User: The target is Activator of Hsp90 ATPase homolog 1-like protein, from Actinomycetes.

Target sequence: MRSTSARAEIEVAVDPLHAFTAFTAEIDQWWVPGPINYFRADVATGMEIEPGLGGRVLEHRDPHPALVIAEVIDWQPGRLLKLRGIVDDTETEIRFDPTVAGTRIRVHQYLLPGGTEAFLFWPNVLGWLIPYVEPSPSKGK

Starting antibody Fv: VH: QVQLVQSGAEVKKPGASVKVSCKAFGYTSTDSFLHWVRQAPGQGLEWVGWILIETGYPNYAQKFQGRVTMTRDTSISTAYMELSRLRSDDTAVYYCARLAIDAVYMDIWGQGTMVTVSS VL: DIQMTQSPSSVSASVGDRVTIACRASESLDQGLNWYQQRPGKAPQLLIYAADNLQSGVPSRFSGSGSGTDFTLTINSLQPEDFATYYCQQDVSFPLTFGGGTKLEIK

In silico complex, binder last:
């Protein structure tokens, strides 16, 4: 039986608004190129989320026109981002919940009617956000 | 084509440290997580942590926090795991691995490094 | 931490048999469960990812099923090379955790 949803979570040591900003406005700084996280990884040059309800999630592939991945259907800075898939039949919810140490980021993606498969790579994708928001000067020497 | 080759077996006394190396061949990307997983004799698999090769940023299982240090040297395509204040229950085979979670990449495991801690 | 419980811990079977191995998670994984095969003296290898997707090169006699907290690995028509230890593993949250393993032995 084919899976109809996917989920993953991480905790980061920044407040929810910073985590939300990192996930959205700064997505291109940590969204690592590769077939795990791009629909057209062979030509992708970057990622962008236009802020606010009705914003587009764009996979850039300069010099070609960007691929529209999804539409923002809920935009609550520091709390919630919801996306409606364009290239797939999914709905994706990203929650930003405060914790004692910072923020728990939880991704939950569902198939919509007519969908065939949820995005399966969220655990790996979210792992990339951790070192972006929590750099250490002494690590990797 | 892609291989992870680990350093040889080690025998240590309690209280000592061990540093295991993991050299990548045919693997050119620095944007992947390298995991360390151990297996005590006759036991199951236990995740120790990962290191992001690109930046050197590590993430350790809480059980090992304060005793494990993961590093890498990208100039020689080698990652390291150092475990300090060894105890007899640290006796295990230690694997480095790229754990695939998709159909695009095969998981890649080193051959394992036996670390024996005995008095 | 998400606890993973496998059953049985071992099973004896003959070539040609059908074998089923269970894995239970302490909280919902949706489909975030993988299955590994470990042959004696070798490193583990991924068999199934995201509960029911066969990794490239894995024979079709292997299948996975389940979602949420209860998962099953099935091997139809056992072959001699299938006698190994099998582990489930969740990749939903850190630390990554494995089941205790199921050793499949020849009868």
């Amino acid at each position: 039986m084919r899976s109809t949803s996917a989920r993953a979570e991480i905790e980061v040591a920044v407040d929810p608004l910073h985590a939300f900003t990192a996930f959205t406005a700064e997505i291109d700084q940590w969204w690592v190129p590769g077939p795990i996280n791009y629909f057209r990884a062979d030509v992708a040059t970057g990622m962008e989320i236009e802020p606010g309800l009705g914003g587009r999630v764009l996979e850039h592939r300069d010099p070609h026109p960007a691929l529209v991945i999804a539409e923002v259907i809920d935009w609550q800075p520091g709390r919630l981002l919801k996306l409606r898939g364009i290239v797939d039949d999914t709905e994706t919810e990203i929650r930003f919940d405060p914790t004692v140490a910072g923020t728990r980021i939880r991704v939950h993606q569902y198939l919509l009617p007519g969908g065939t498969e949820a995005f399966l790579f969220w655990p790996n994708v979210l792992g990339w956000l951790i070192p972006y928001v929590e750099p250490s000067p002494s690590k990797g020497k | 084509q892609v291989q992870l080759v680990q350093s040889g077996a080690e025998v240590k006394k309690p209280g000592a440290s061990v540093k295991v190396s993991c050299k990548a061949f045919g693997y050119t990307s620095t944007d992947s997580f390298l995991h360390w997983v151990r297996q005590a004799p006759g036991q199951g698999l236990e995740w120790v942590g990962w290191i992001l090769i690109e930046t050197g940023y590590p993430n350790y299982a809480q059980k090992f926090q304060g005793r494990v240090t993961m590093t890498r040297d990208t100039s020689i395509s080698t990652a390291y795991m150092e475990l300090s204040r060894l105890r007899s229950d640290d006796t295990a085979v230690y694997y480095c691995a790229r754990l695939a979670i998709d159909a695009v990449y095969m998981d890649i495991w080193g051959q394992g490094t036996m670390v024996t801690v005995s008095s | 931490d998400i606890q993973m419980t496998q059953s049985p811990s071992s099973v004896s079977a003959s070539v040609g048999d059908r074998v089923t191995i269970a894995c239970r998670a302490s909280e919902s994984l949706d489909q975030g469960l993988n299955w590994y095969q470990q042959r004696p003296g070798k490193a583990p290898q991924l068999l199934i990812y995201a509960a029911d997707n066969l990794q490239s090169g894995v024979p079709s006699r292997f299948s996975g099923s389940g979602s949420g907290t209860d998962f099953t690995l099935t091997i139809n028509s056992l072959q001699p090379e299938d006698f190994a230890t099998y582990y489930c593993q969740q990749d939903v949250s850190f630390p990554l955790t494995f089941g205790g393993g199921t050793k499949l032995e020849i009868k």

Expert: Every structure and binding effect described here is a computed prediction, not a measurement.

User: Numbering each chain sequentially, what does heavy-chain p.Tyr57Val do?

Expert: This CDR-H2 tyrosine lies against target Ile130, Pro131 and Glu134, and hydrogen-bonds to Glu134. The candidate comes out behind in the prediction. Its placement is uncertain, but valine probably lacks the reach and hydrogen bonding of tyrosine.

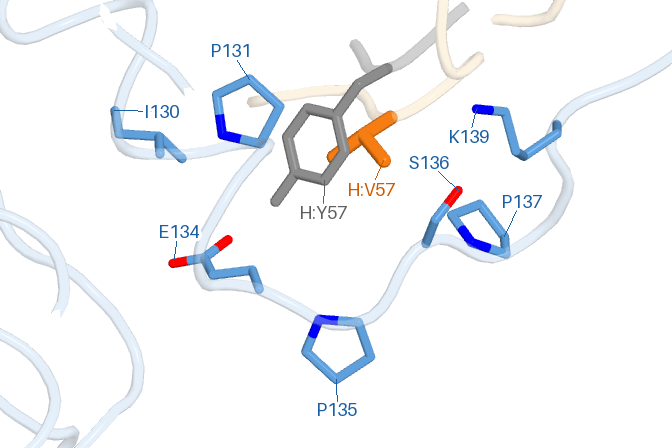
Heavy-chain p.Tyr57Val near target Ile130, Pro131 and Glu134, with the old side chain gray, the new orange and the target blue. Only one of the repeated predictions is pictured each time, with dashes for its possible hydrogen bonds; the text follows the consensus of the predictions, so the two can differ.

User: What about heavy-chain p.Ser32Gly + p.Asn59Asp?

Expert: The serine grazes target Trp128, and the asparagine target Ile130. Together the replacements are predicted to be harmful. No reliable geometry emerges, and either a looser loop or the added charge could be responsible.

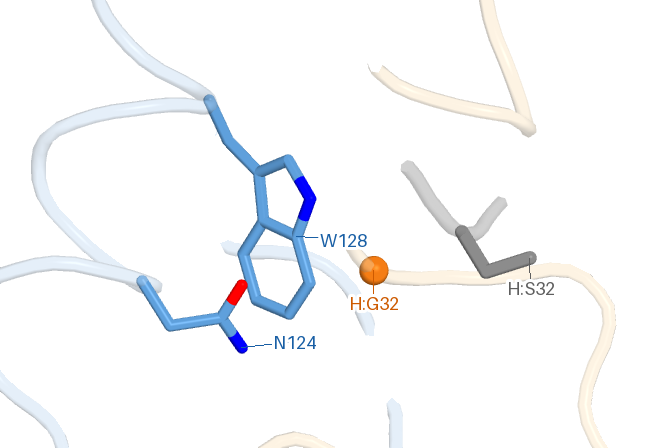
Heavy-chain p.Ser32Gly near target Asn124 and Trp128.

User: And light-chain p.Phe94Leu?

Expert: This CDR-L3 phenylalanine brushes target Ile10 and Ile130. Leucine is predicted to destabilize the complex. Its contacts are unclear, though an aromatic ring may fill this space better.

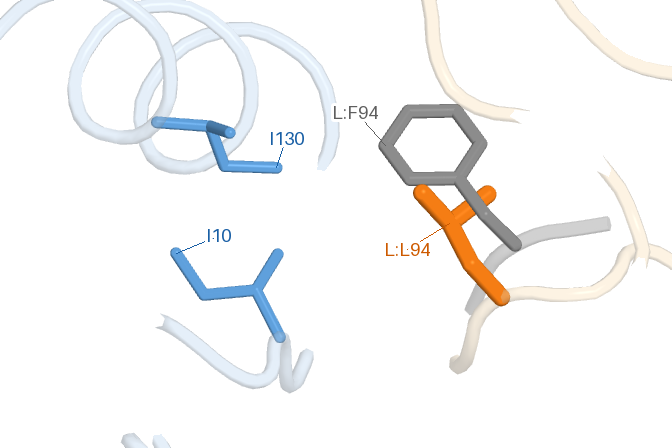
Light-chain p.Phe94Leu near target Ile10 and Ile130.

User: How does light-chain p.Val92Lys fare?

Expert: The valine rests against target Arg7 and shares a backbone hydrogen bond with target Glu9. In the prediction, lysine comes out behind. It cannot be placed reliably, but its positive charge may be repelled by the arginine.

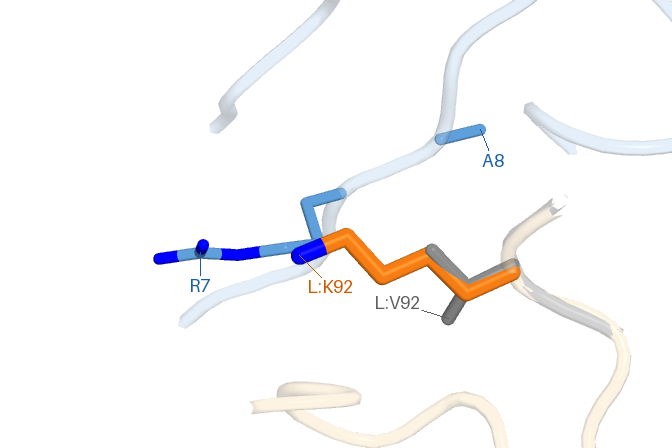
Light-chain p.Val92Lys, overlaid on the parent's pose, near target Arg7 and Ala8.

User: What happens with heavy-chain p.Ile101Phe + light-chain p.Phe94Tyr?

Expert: The CDR-H3 isoleucine only skims target Phe121 and Asn124, as the light-chain phenylalanine does target Ile10 and Ile130. This candidate comes out far ahead in the prediction and becomes the parent. Heavy-chain Phe101 settles against target Asn124, and light-chain Tyr94 against both target isoleucines, while light-chain Gln31 loses its packing with target Ser5 and Ala6. The larger side chains probably close gaps, though neither can be credited alone.

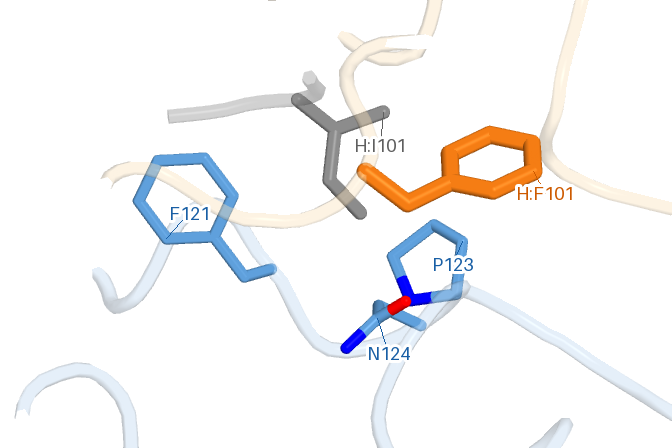
Heavy-chain p.Ile101Phe near target Phe121, Pro123 and Asn124.

User: What about heavy-chain p.Thr55Ile?

Expert: This CDR-H2 threonine hardly reaches target Pro131. Isoleucine is predicted to stabilize the complex and is carried forward. It sits against the proline, whose nonpolar ring probably favors a hydrocarbon partner. Nearby, heavy-chain Tyr57 regains its hydrogen bond to the backbone of target Glu134 and picks up target Pro135.

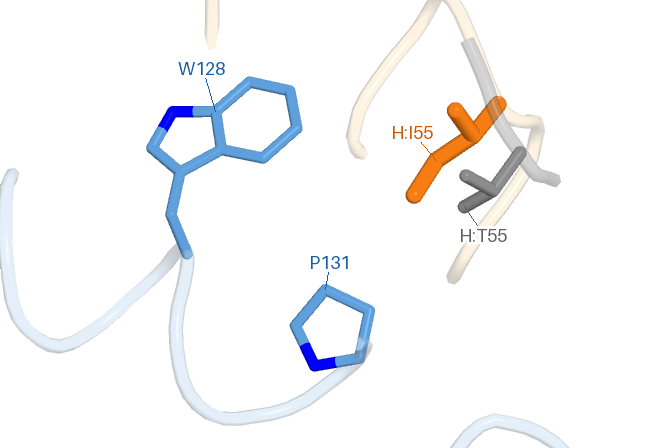
Heavy-chain p.Thr55Ile near target Trp128 and Pro131.

User: And light-chain p.Ala50Tyr + p.Asp91Ser?

Expert: The alanine contacts target Leu120, and the aspartate grazes target Pro123. The pair is predicted to be harmful, so the parent stays. The tyrosine keeps target Leu120, reaches Ala6 and hydrogen-bonds to the Arg7 backbone, while the serine still grazes Pro123. Light-chain Gln31 gains a hydrogen bond to target Thr4, and light-chain Asp30 loses packing with target Ser5. These contacts do not explain the outcome.

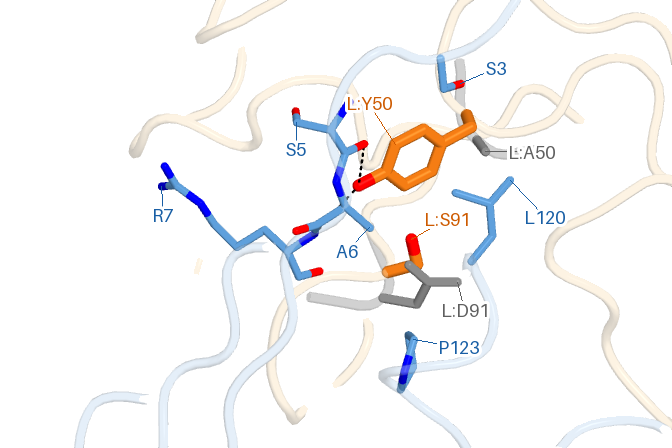
Light-chain p.Ala50Tyr + p.Asp91Ser near target Ala6, Arg7, Leu120 and Pro123.

User: What does heavy-chain p.Trp50Glu do?

Expert: This CDR-H2 tryptophan makes only light contact with target Gly127 and Ile130. Glutamate is predicted to destabilize the complex severely. The geometry is unresolved, but a charge probably suits this nonpolar spot poorly.

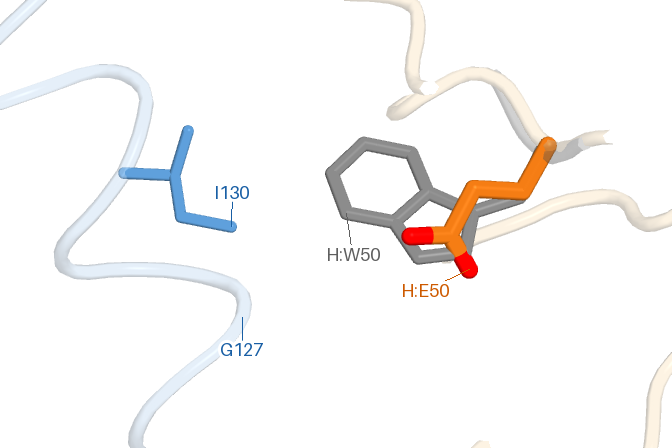
Heavy-chain p.Trp50Glu, overlaid on the parent's pose, near target Gly127 and Ile130.

User: How does heavy-chain p.Tyr57Val fare in the current parent?

Expert: The tyrosine now spans target Ile130, Pro131, Glu134, Pro135 and Pro137, hydrogen-bonding to the Glu134 backbone. Valine comes out far behind in the prediction. Its contacts are uncertain, but it is presumably too small to cover this proline-rich stretch.

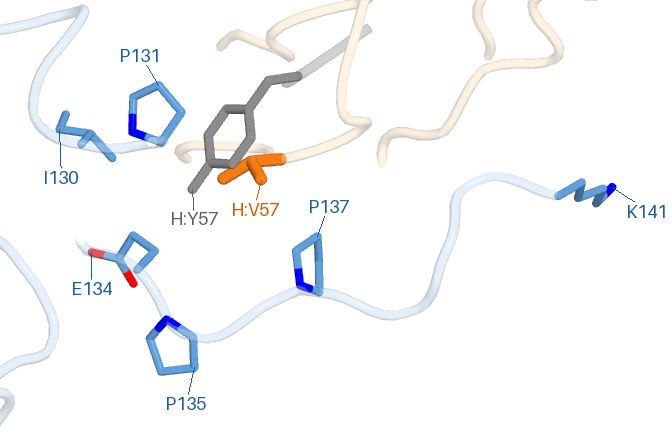
Heavy-chain p.Tyr57Val near target Pro131, Glu134, Pro135 and Pro137.

User: And heavy-chain p.Trp50Arg?

Expert: The parent's tryptophan skims target Gly127 and Ile130. Arginine is predicted to be very harmful, with no dependable placement. Since both charges fare poorly, the large ring may matter, perhaps by supporting neighboring antibody loops.

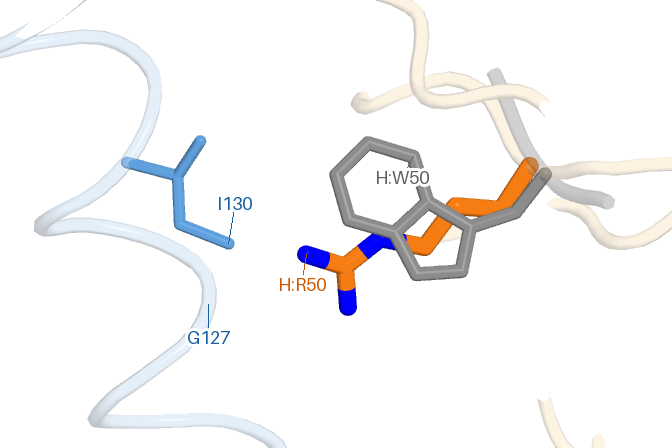
Heavy-chain p.Trp50Arg near target Gly127 and Ile130.

User: What about heavy-chain p.Tyr105Gly + light-chain p.Tyr94Arg?

Expert: These tyrosines lean on target Ile36 and Ile10, respectively. The prediction puts the candidate far behind and leaves its arrangement unsettled. Stripping rings from nonpolar partners is a plausible cause, but the two effects cannot be separated.

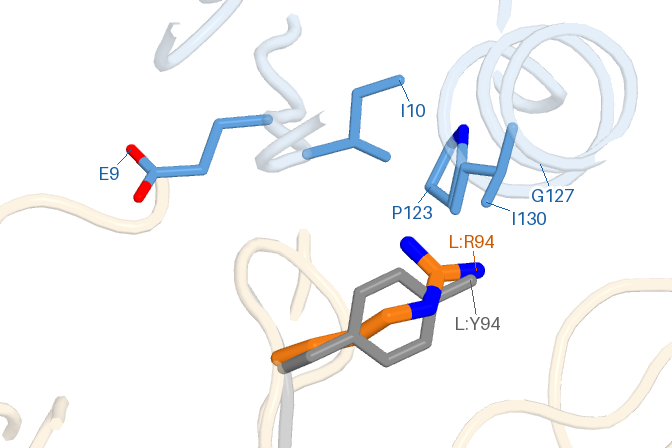
Light-chain p.Tyr94Arg near target Glu9, Ile10 and Ile130.

User: What does light-chain p.Tyr94Thr do alone?

Expert: It removes the ring lying against target Ile10. This is predicted to destabilize the complex greatly. No trustworthy structure results, but alongside the leucine candidate, it suggests that this position needs aromatic bulk.

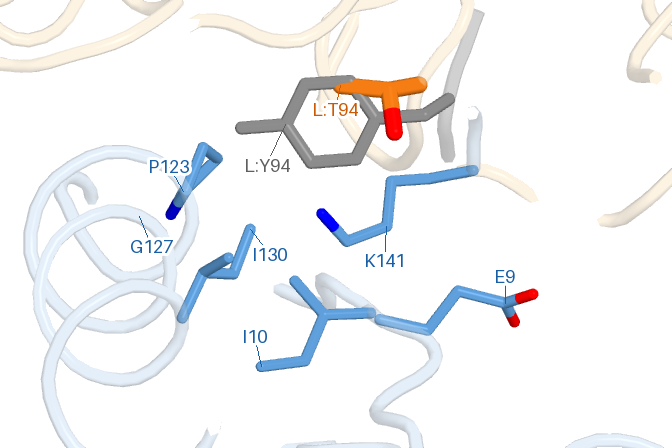
Light-chain p.Tyr94Thr, overlaid on the parent's pose, near target Ile10 and Ile130.

User: And heavy-chain p.Val104Met + light-chain p.Asp91Trp?

Expert: The valine contacts target Phe121, and the aspartate brushes target Pro123. This pair comes out behind in the prediction. Methionine meets target Pro35 instead, tryptophan rests on Pro123, and heavy-chain Phe101 gains target Phe121. Light-chain Ser93, however, loses a hydrogen bond to target Glu9, so the added bulk may disturb the neighboring fit.

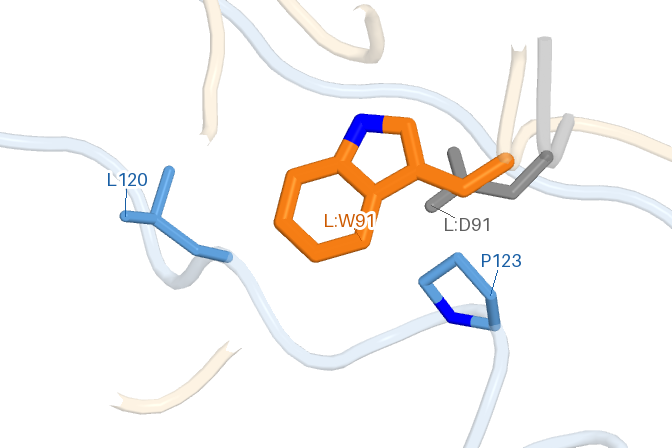
Light-chain p.Asp91Trp near target Leu120 and Pro123.

User: How about heavy-chain p.Tyr57Met + p.Ala103Tyr?

Expert: The tyrosine covers the target's proline-rich stretch around Glu134, while the alanine just reaches target Phe121. The combination is predicted to be very harmful, and its contacts cannot be read reliably. Losing the ring at heavy-chain position 57 would fit the valine results, though crowding at 103 may contribute.

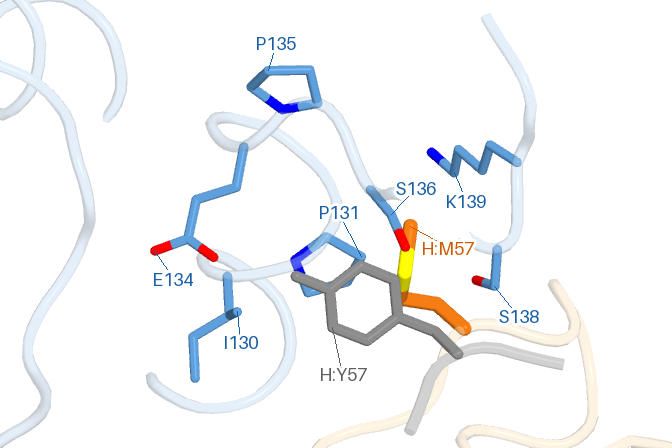
Heavy-chain p.Tyr57Met near target Ile130, Pro131, Glu134 and Pro135.

User: What does heavy-chain p.Thr30Asn do?

Expert: This CDR-H1 threonine grazes target Trp128. Asparagine is predicted to be helpful and is kept. It has no lasting contact with the target, although heavy-chain Gln65 now meets target Lys141. The contacts offer no direct explanation.

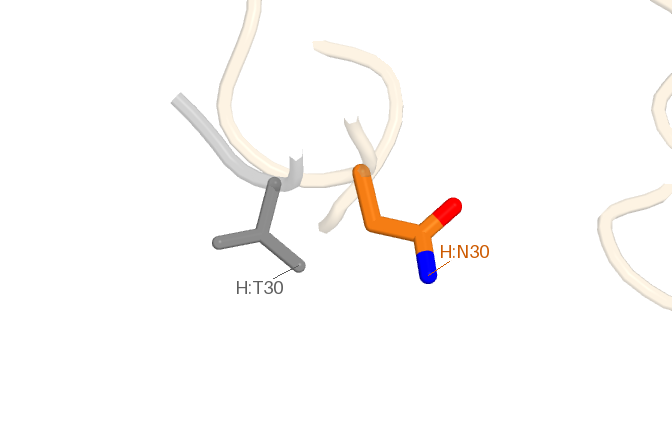
Heavy-chain p.Thr30Asn, with no target residue close enough to draw.

User: Which candidate is best overall?

Expert: The one carrying heavy-chain p.Thr30Asn + p.Thr55Ile + p.Ile101Phe and light-chain p.Phe94Tyr. It comes out far ahead of the start in the prediction, with a confidently modelled interface.

Its sequence: VH: QVQLVQSGAEVKKPGASVKVSCKAFGYTSNDSFLHWVRQAPGQGLEWVGWILIEIGYPNYAQKFQGRVTMTRDTSISTAYMELSRLRSDDTAVYYCARLAFDAVYMDIWGQGTMVTVSS VL: DIQMTQSPSSVSASVGDRVTIACRASESLDQGLNWYQQRPGKAPQLLIYAADNLQSGVPSRFSGSGSGTDFTLTINSLQPEDFATYYCQQDVSYPLTFGGGTKLEIK

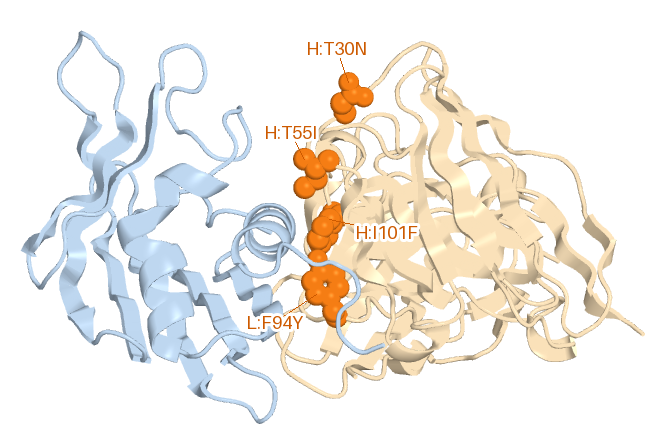
The whole complex, with the target pale blue, the antibody pale orange and side chains that differ from the start as orange spheres.

User: What does this target want from a binder?

Expert: The predictions favor aromatic and nonpolar side chains along target residues 123 to 137. On the heavy chain, that means Tyr57 for packing and a hydrogen bond to the target backbone, Ile55 against target Pro131, and Trp50 beside target Ile130. Heavy-chain Phe101 covers target Pro123 and Asn124, though its benefit is seen only jointly with light-chain Tyr94.

Along the target strand from Ser5 to Ile10, they favor an aromatic ring at light-chain position 94 and valine over lysine at 92. Light-chain Asp30 and Ser93 add a modelled salt bridge to target Arg7 and a hydrogen bond to target Glu9, respectively, though neither is varied.

They disfavor charges at heavy-chain position 50 and losing the rings at heavy-chain 57 or light-chain 94. Contacts alone are an unreliable guide: a lightly touching ring can be costly to replace, and a candidate that gains contacts can still come out behind.